Q: The target is a GPP34 family phosphoprotein from Streptomycetaceae: MTLVIELRRGASTARTGRKSGPRPAAGVLERIVVDGELWAALETLGRHRLPTLADVDPYGETLLRGEAVDRMVRELEGSDLARLRGAESQAVSTLLAWGLRCRADRDLRIAFSGD

The starting nanobody, numbered sequentially along its chain, is: EVQLVESGGGLVQPGGSLRLSCAASGFSFNEFTNIGWVRRAPGKGEELVARLIRVIDTTYYADSVKGRFTISADISKNTAYLQMNSLRVEDTAVYYCARFKGYGLTSIDDAIWGQGTLVTVSS

Predicted structure:
């Protein structure tokens, strides 16, 4: 399963259904593409320990901001991250780093876009 | 069992240097490494001296040591270091290595501590 995951800066930007032409990914600061390694990491750590990430829609759009990002960070802090290896470790370390940035800067959010 | 073992303390004159080491066992340093050095001077409380949070590529230093102390980690040796230069009498303290669970930059709560190593700076 392929996910595009982005760290975005936005202040309630247009999610209002306005008509527009092709819309670039405004406010995207960083982007990664994962292909199953996030889900593999959840299996390694226990999906029940990581409900915020487990609820990400692998086929649609999910946006984490504010309290939802804070929950993701607390769940990761409570997990045995030393069990992760390779691409699983890299994906989770990126999400943790982005979550900590969102905690420090409330204008940031994390967007997941499934295929 | 998770353990942290400090070494490298001792007696040094003002202006001198020491390097403290913190050997970790029971866990491995990696991109999630979240460790630091806390000191306790005689009659004082605990002071976070330096901290390394690798996941956000961030180091913290107390104002009292900024520019003189450097924290680092060698993943291949599973060891953290505190290089202490231009030492002053007020740096005299027991120095503890700590592994932190939470990611608050200056919080010393929820840590596993080593046994400490004494640094004495005296003429």
């Amino acid at each position: 399963m392929t996910l595009v995951i982005e760290l975005r800066r936005g202040a309630s930007t247009a999610r209002t259904g306005r008509k527009s032409g092709p819309r670039p990914a405004a406010g995207v600061l960083e982007r990664i593409v994962v292909d199953g390694e996030l889900w593999a990491a959840l299996e390694t750590l226990g999906r029940h320990r990581l409900p915020t990430l487990a609820d990400v829609d692998p086929y649609g759009e999910t946006l984490l901001r504010g309290e939802a990002v804070d929950r993701m960070v607390r769940e990761l802090e409570g997990s045995d991250l030393a069990r992760l290896r390779g691409a699983e470790s890299q994906a989770v370390s990126t999400l943790l780093a982005w979550g900590l940035r969102c905690r420090a800067d409330r204008d940031l959010r994390i967007a997941f876009s499934g295929d | 069992e998770v353990q942290l073992v400090e070494s490298g303390g001792g007696l040094v004159q003002p202006g001198g240097s020491l390097r403290l080491s913190c050997a970790a066992s029971g866990f491995s340093f990696n991109e999630f490494t979240n460790i630091g050095w806390v000191r306790r001077a005689p009659g004082k409380g605990e002071e976070l001296v330096a901290r390394l949070i690798r996941v956000i590529d961030t180091t913290y230093y107390a104002d009292s040591v900024k520019g003189r102390f450097t924290i680092s980690a060698d993943i291949s040796k599973n060891t953290a270091y505190l290089q202490m230069n231009s030492l002053r009498v007020e740096d005299t303290a027991v120095y503890y290595c700590a592994r932190f669970k939470g990611y608050g930059l200056t919080s010393i709560d929820d840590a596993i501590w080593g046994q400490g190593t004494l640094v004495t700076v005296s003429s």

A: All structures and binding effects here are predicted rather than measured.

Q: Does Phe32Gly + Tyr103Phe improve the binder's fit to the target?

A: No, predicted binding worsens greatly. In the starting binder, Phe32 of CDR1 rests against target Leu81, Val92, Ser93 and Leu96, while Tyr103 of CDR3 meets target Glu77, Leu96 and Leu100. The variant loses the former's ring and the latter's hydroxyl and cannot be placed reliably. Either loss could contribute.

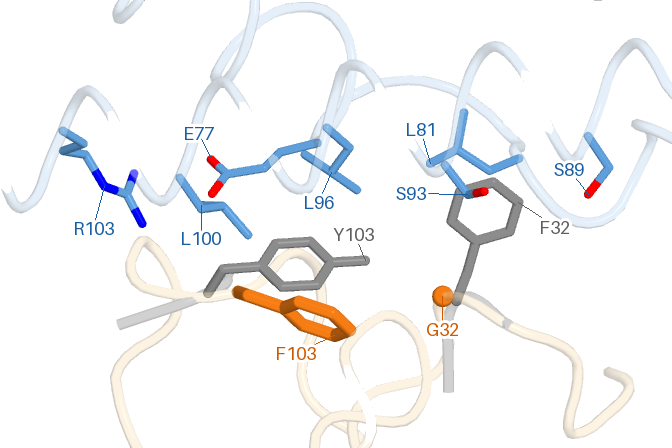
Phe32Gly + Tyr103Phe overlaid on the earlier pose, with old side chains gray, new ones orange and target residues, including Glu77, Leu81 and Leu96, blue. These views use one predicted model apiece and draw its polar contacts as dashes; the text goes by what most predictions agree on, which may be fewer bonds.

Q: Does Val55Ile make a better or a worse binder?

A: A worse one, by prediction. Val55 in CDR2 sits against Ser93, Leu96 and Ala97 on a target helix. Isoleucine is also hydrophobic but larger, so space may be tight, though its placement is uncertain.

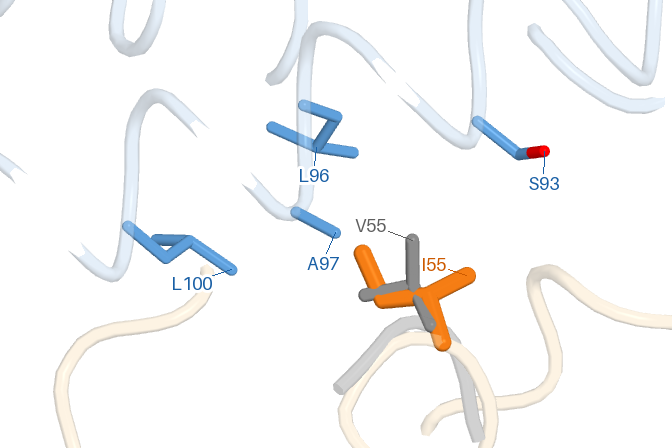
Val55Ile beside target Ser93, Leu96, Ala97 and Leu100.

Q: Is Ile53Val + Lys101Val an upgrade or a downgrade?

A: A predicted downgrade. Ile53 in CDR2 has no consistent target contact, and Lys101 in CDR3 only grazes target Glu77. Removing a positive charge near that acid may hurt, but these contacts explain little.

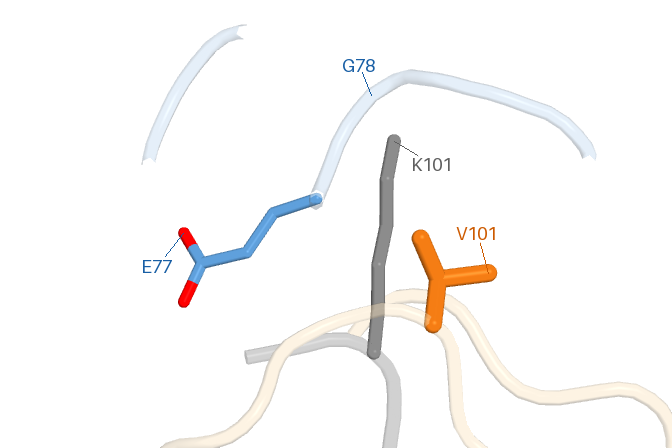
Lys101Val near target Glu77 and Gly78.

Q: Should Glu31Val be considered a downgrade?

A: No, a predicted upgrade, and it becomes the current lead. This CDR1 position trades a hydrogen bond to target Ser89 for packing against target Ser93. A compact nonpolar side chain may suit that helix face better than a charged one, which is costly to pull out of water.

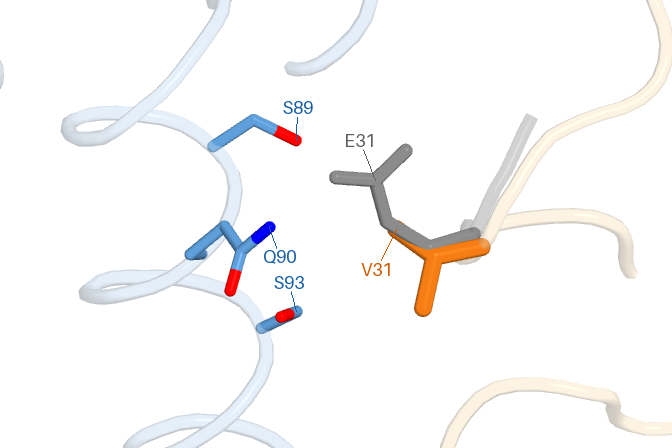
Glu31Val with target Ser89, Gln90 and Ser93.

Q: Is Val55Met + Lys101Arg a better binder than the current lead?

A: No, it is predicted to be far poorer, with no dependable binding position. Methionine may crowd the spot where valine meets target Ser93, Leu96 and Ala97, echoing isoleucine. However, arginine also adds bulk near target Glu77, so the cause is unresolved.

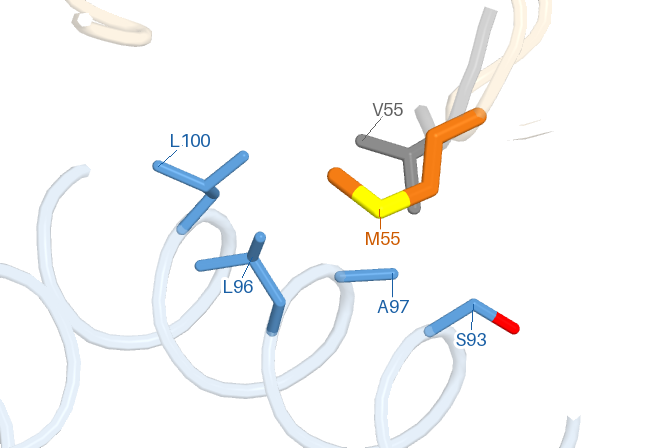
Val55Met beside target Ser93, Leu96, Ala97 and Leu100.

Q: Does Ser28Thr improve complementarity at the interface?

A: No, computed binding is about the same, and the current lead stays. Neither small polar residue keeps in contact with the target from this CDR1 position.

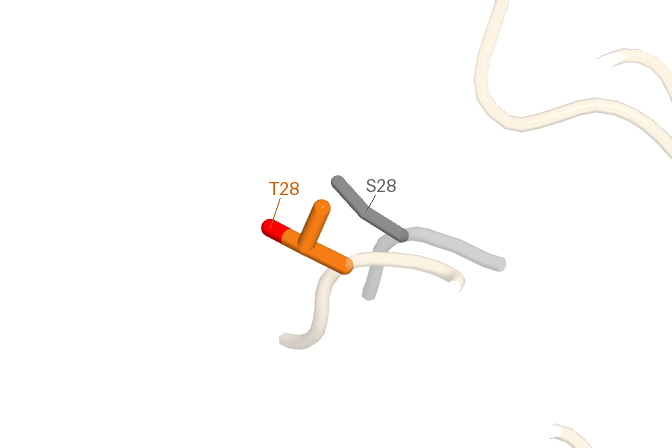
Ser28Thr, with no target residue close enough to draw.

Q: Is the binder better or worse with Gly102His + Tyr103Met?

A: Much worse in the predictions. Binder Gly102 just brushes target Glu77, while Tyr103 forms a backbone hydrogen bond with it and lies against target Leu96 and Leu100. Added bulk at 102 or the missing ring at 103 could unsettle CDR3; the new contacts are unclear.

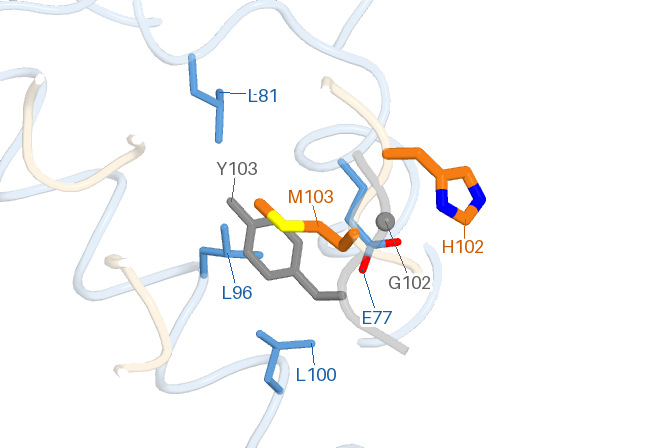
Gly102His + Tyr103Met with target Glu77, Leu81, Leu96 and Leu100.

Q: For binding, is Phe32Leu an upgrade or a downgrade?

A: A large predicted downgrade. In the current lead, Phe32 nestles among target Leu81, Leu84, Ser89, Val92, Ser93 and Leu96. Leucine yields no convincing complex, suggesting that this patch needs the ring's size and flat shape as well as its hydrophobicity.

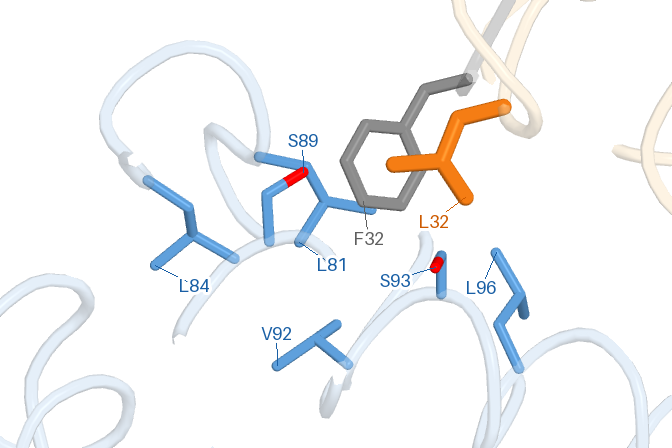
Phe32Leu among target Leu81, Leu84, Val92 and Leu96.

Q: Is Gly102Ser a step down from the current lead?

A: No, a predicted step up, and it is carried forward with Val31. Serine, like glycine, only skims target Glu77, so contacts do not explain the gain. It might restrain the flexible CDR3 backbone.

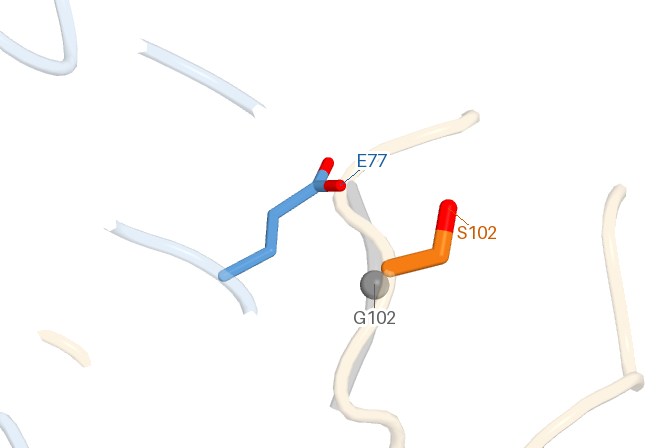
Gly102Ser near target Glu77.

Q: Does Ser28Thr + Ser102Arg bind better than the current lead?

A: Yes, it is predicted to, and both replacements are kept. Binder Arg102 lies against target Glu77 and forms a salt bridge with it, while binder Tyr103 gains a backbone hydrogen bond with target Arg103. Thr28 still has no lasting contact and was neutral alone, so the new charge pair probably accounts for the gain.

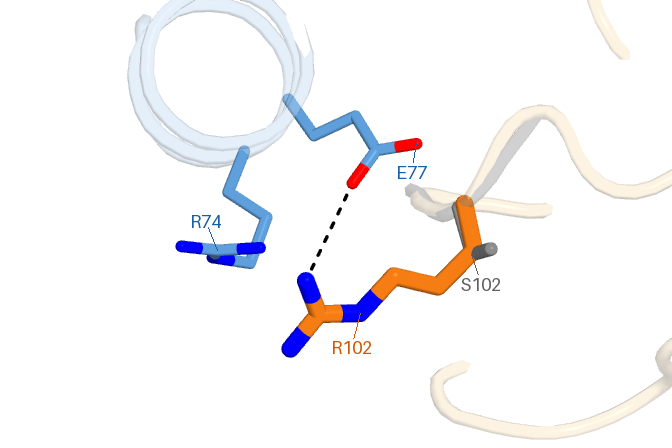
Ser102Arg with target Arg74 and Glu77.

Q: Does Phe32Lys improve the fit to the target?

A: No, modelled binding falls sharply, leaving the binder's placement uncertain. The ring that meets target Leu81, Leu84, Val92 and Leu96 gives way to a flexible, charged chain, probably expensive to bury among such oily neighbours.

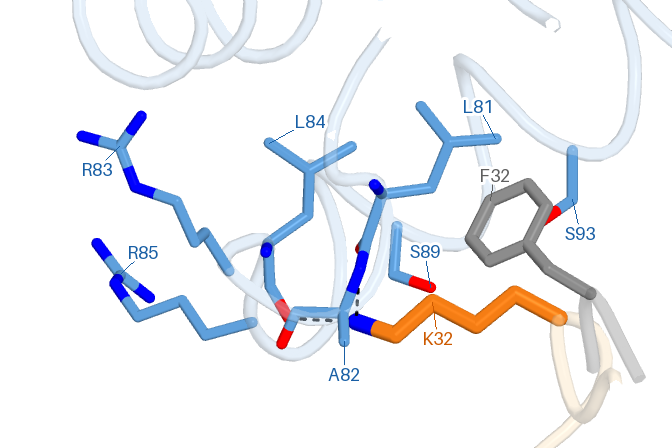
Phe32Lys near target Leu81, Leu84, Ser89 and Ser93.

Q: Does Asn30Thr + Tyr103Glu give a better or a worse binder?

A: A far worse one is predicted. Asn30 in CDR1 scarcely reaches target Leu81 and Ala82, whereas binder Tyr103 is closely engaged. Glutamate would remove its ring from target Leu96 and Leu100 and might repel target Glu77, although the two replacements cannot be separated here.

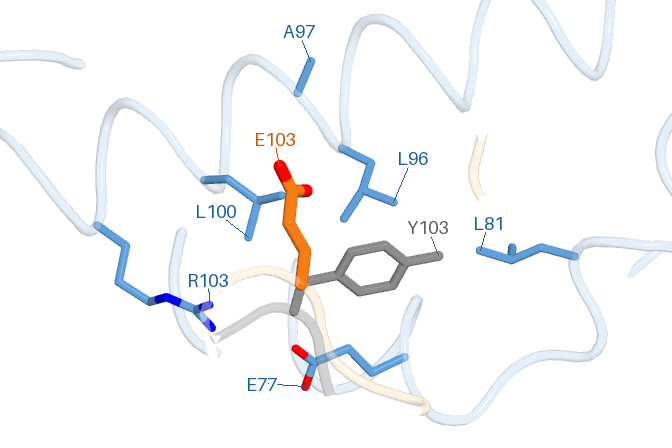
Tyr103Glu overlaid on the earlier pose, with target Glu77, Leu96, Leu100 and Arg103.

Q: Is Arg102Trp an upgrade or a downgrade?

A: A steep downgrade in predicted binding. Tryptophan cannot keep the salt bridge to target Glu77. Since uncharged glycine and serine both allow a defined complex and tryptophan does not, its rigid bulk probably matters too.

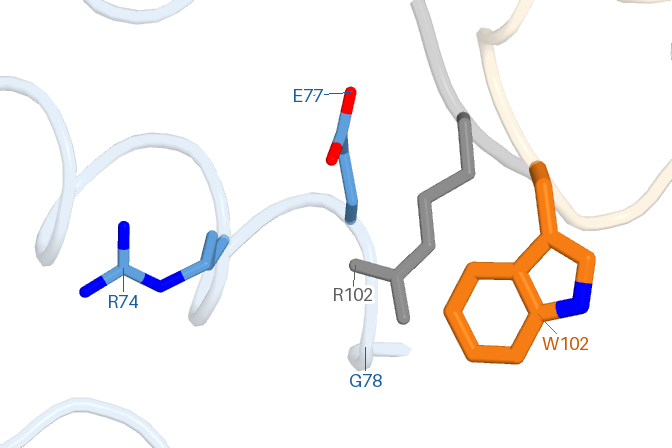
Arg102Trp with target Arg74, Glu77 and Gly78.

Q: Should Phe32Asn count as a downgrade?

A: Yes, a large one by prediction, with no trustworthy bound arrangement. Small, polar asparagine seems unable to replace the ring against target Leu81, Leu84, Val92 and Leu96, consistent with the other replacements here.

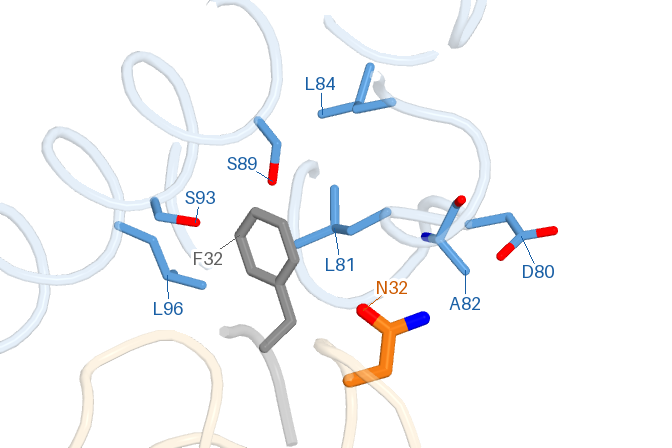
Phe32Asn near target Leu81, Leu84, Ser93 and Leu96.

Q: Is the Tyr103Leu version a better binder than the current lead?

A: No, it is expected to be much poorer. Binder Tyr103 packs against target Glu77, Leu96 and Leu100, with backbone hydrogen bonds to target Glu77 and Arg103. Leucine could in principle keep backbone bonds, yet no clear complex emerges. This single replacement suggests that tyrosine's side chain itself helps seat the loop.

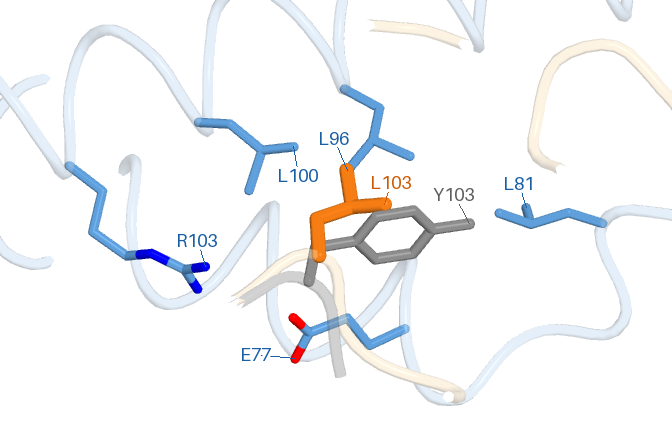
Tyr103Leu overlaid on the earlier pose, with target Glu77, Leu96, Leu100 and Arg103.

Q: Does Ile56Met + Gly104Tyr improve complementarity?

A: No, predicted binding is essentially unchanged, and neither is kept. In CDR2, Ile56 meets target Ala97 and Leu100, while methionine retains only Leu100. In CDR3, Tyr104 leans on target Arg103, which glycine hardly reaches. The loss and gain may cancel, or both may be minor.

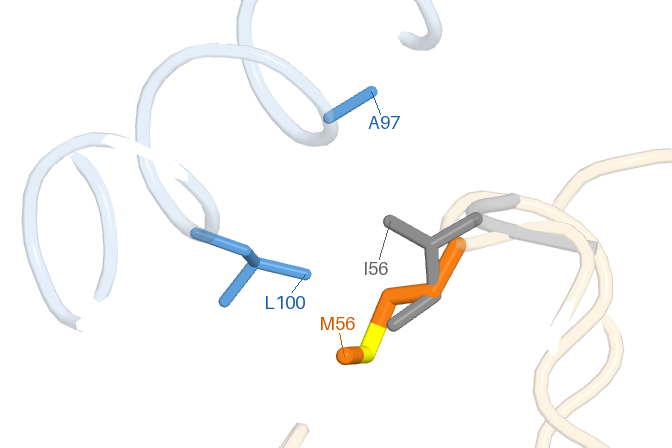
Ile56Met beside target Ala97 and Leu100.

Q: Which design is best overall?

A: The one carrying Ser28Thr + Glu31Val + Gly102Arg. It is predicted to bind far better than the start, with moderate confidence in the modelled interface. Its sequence is: EVQLVESGGGLVQPGGSLRLSCAASGFTFNVFTNIGWVRRAPGKGEELVARLIRVIDTTYYADSVKGRFTISADISKNTAYLQMNSLRVEDTAVYYCARFKRYGLTSIDDAIWGQGTLVTVSS

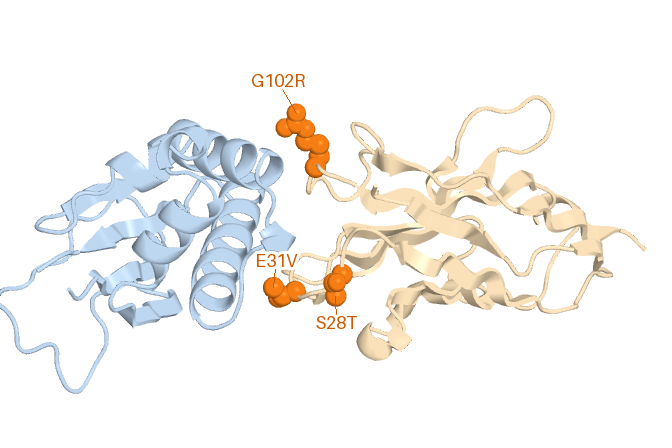
The final complex, with the target pale blue, the binder pale orange and the side chains from Ser28Thr + Glu31Val + Gly102Arg as orange spheres.

Q: What does this target want from a binder?

A: The predictions favor nonpolar packing across its helices, with a charge pair alongside. Binder Phe32 and Tyr103 appear to be the aromatic anchors, the first against target Leu81, Leu84, Val92 and Leu96, the second against target Glu77, Leu96 and Leu100. Compact hydrophobic residues, binder Val31, Val55 and Ile56, cover the target helix from Ser93 to Leu100. Positively charged Lys101 and Arg102 in CDR3 meet target Glu77, with arginine supplying the salt bridge.

They disfavor replacing either aromatic anchor, even with leucine, as well as charge or polarity at binder position 32, glutamate at 31, extra bulk at 55 and tryptophan at 102.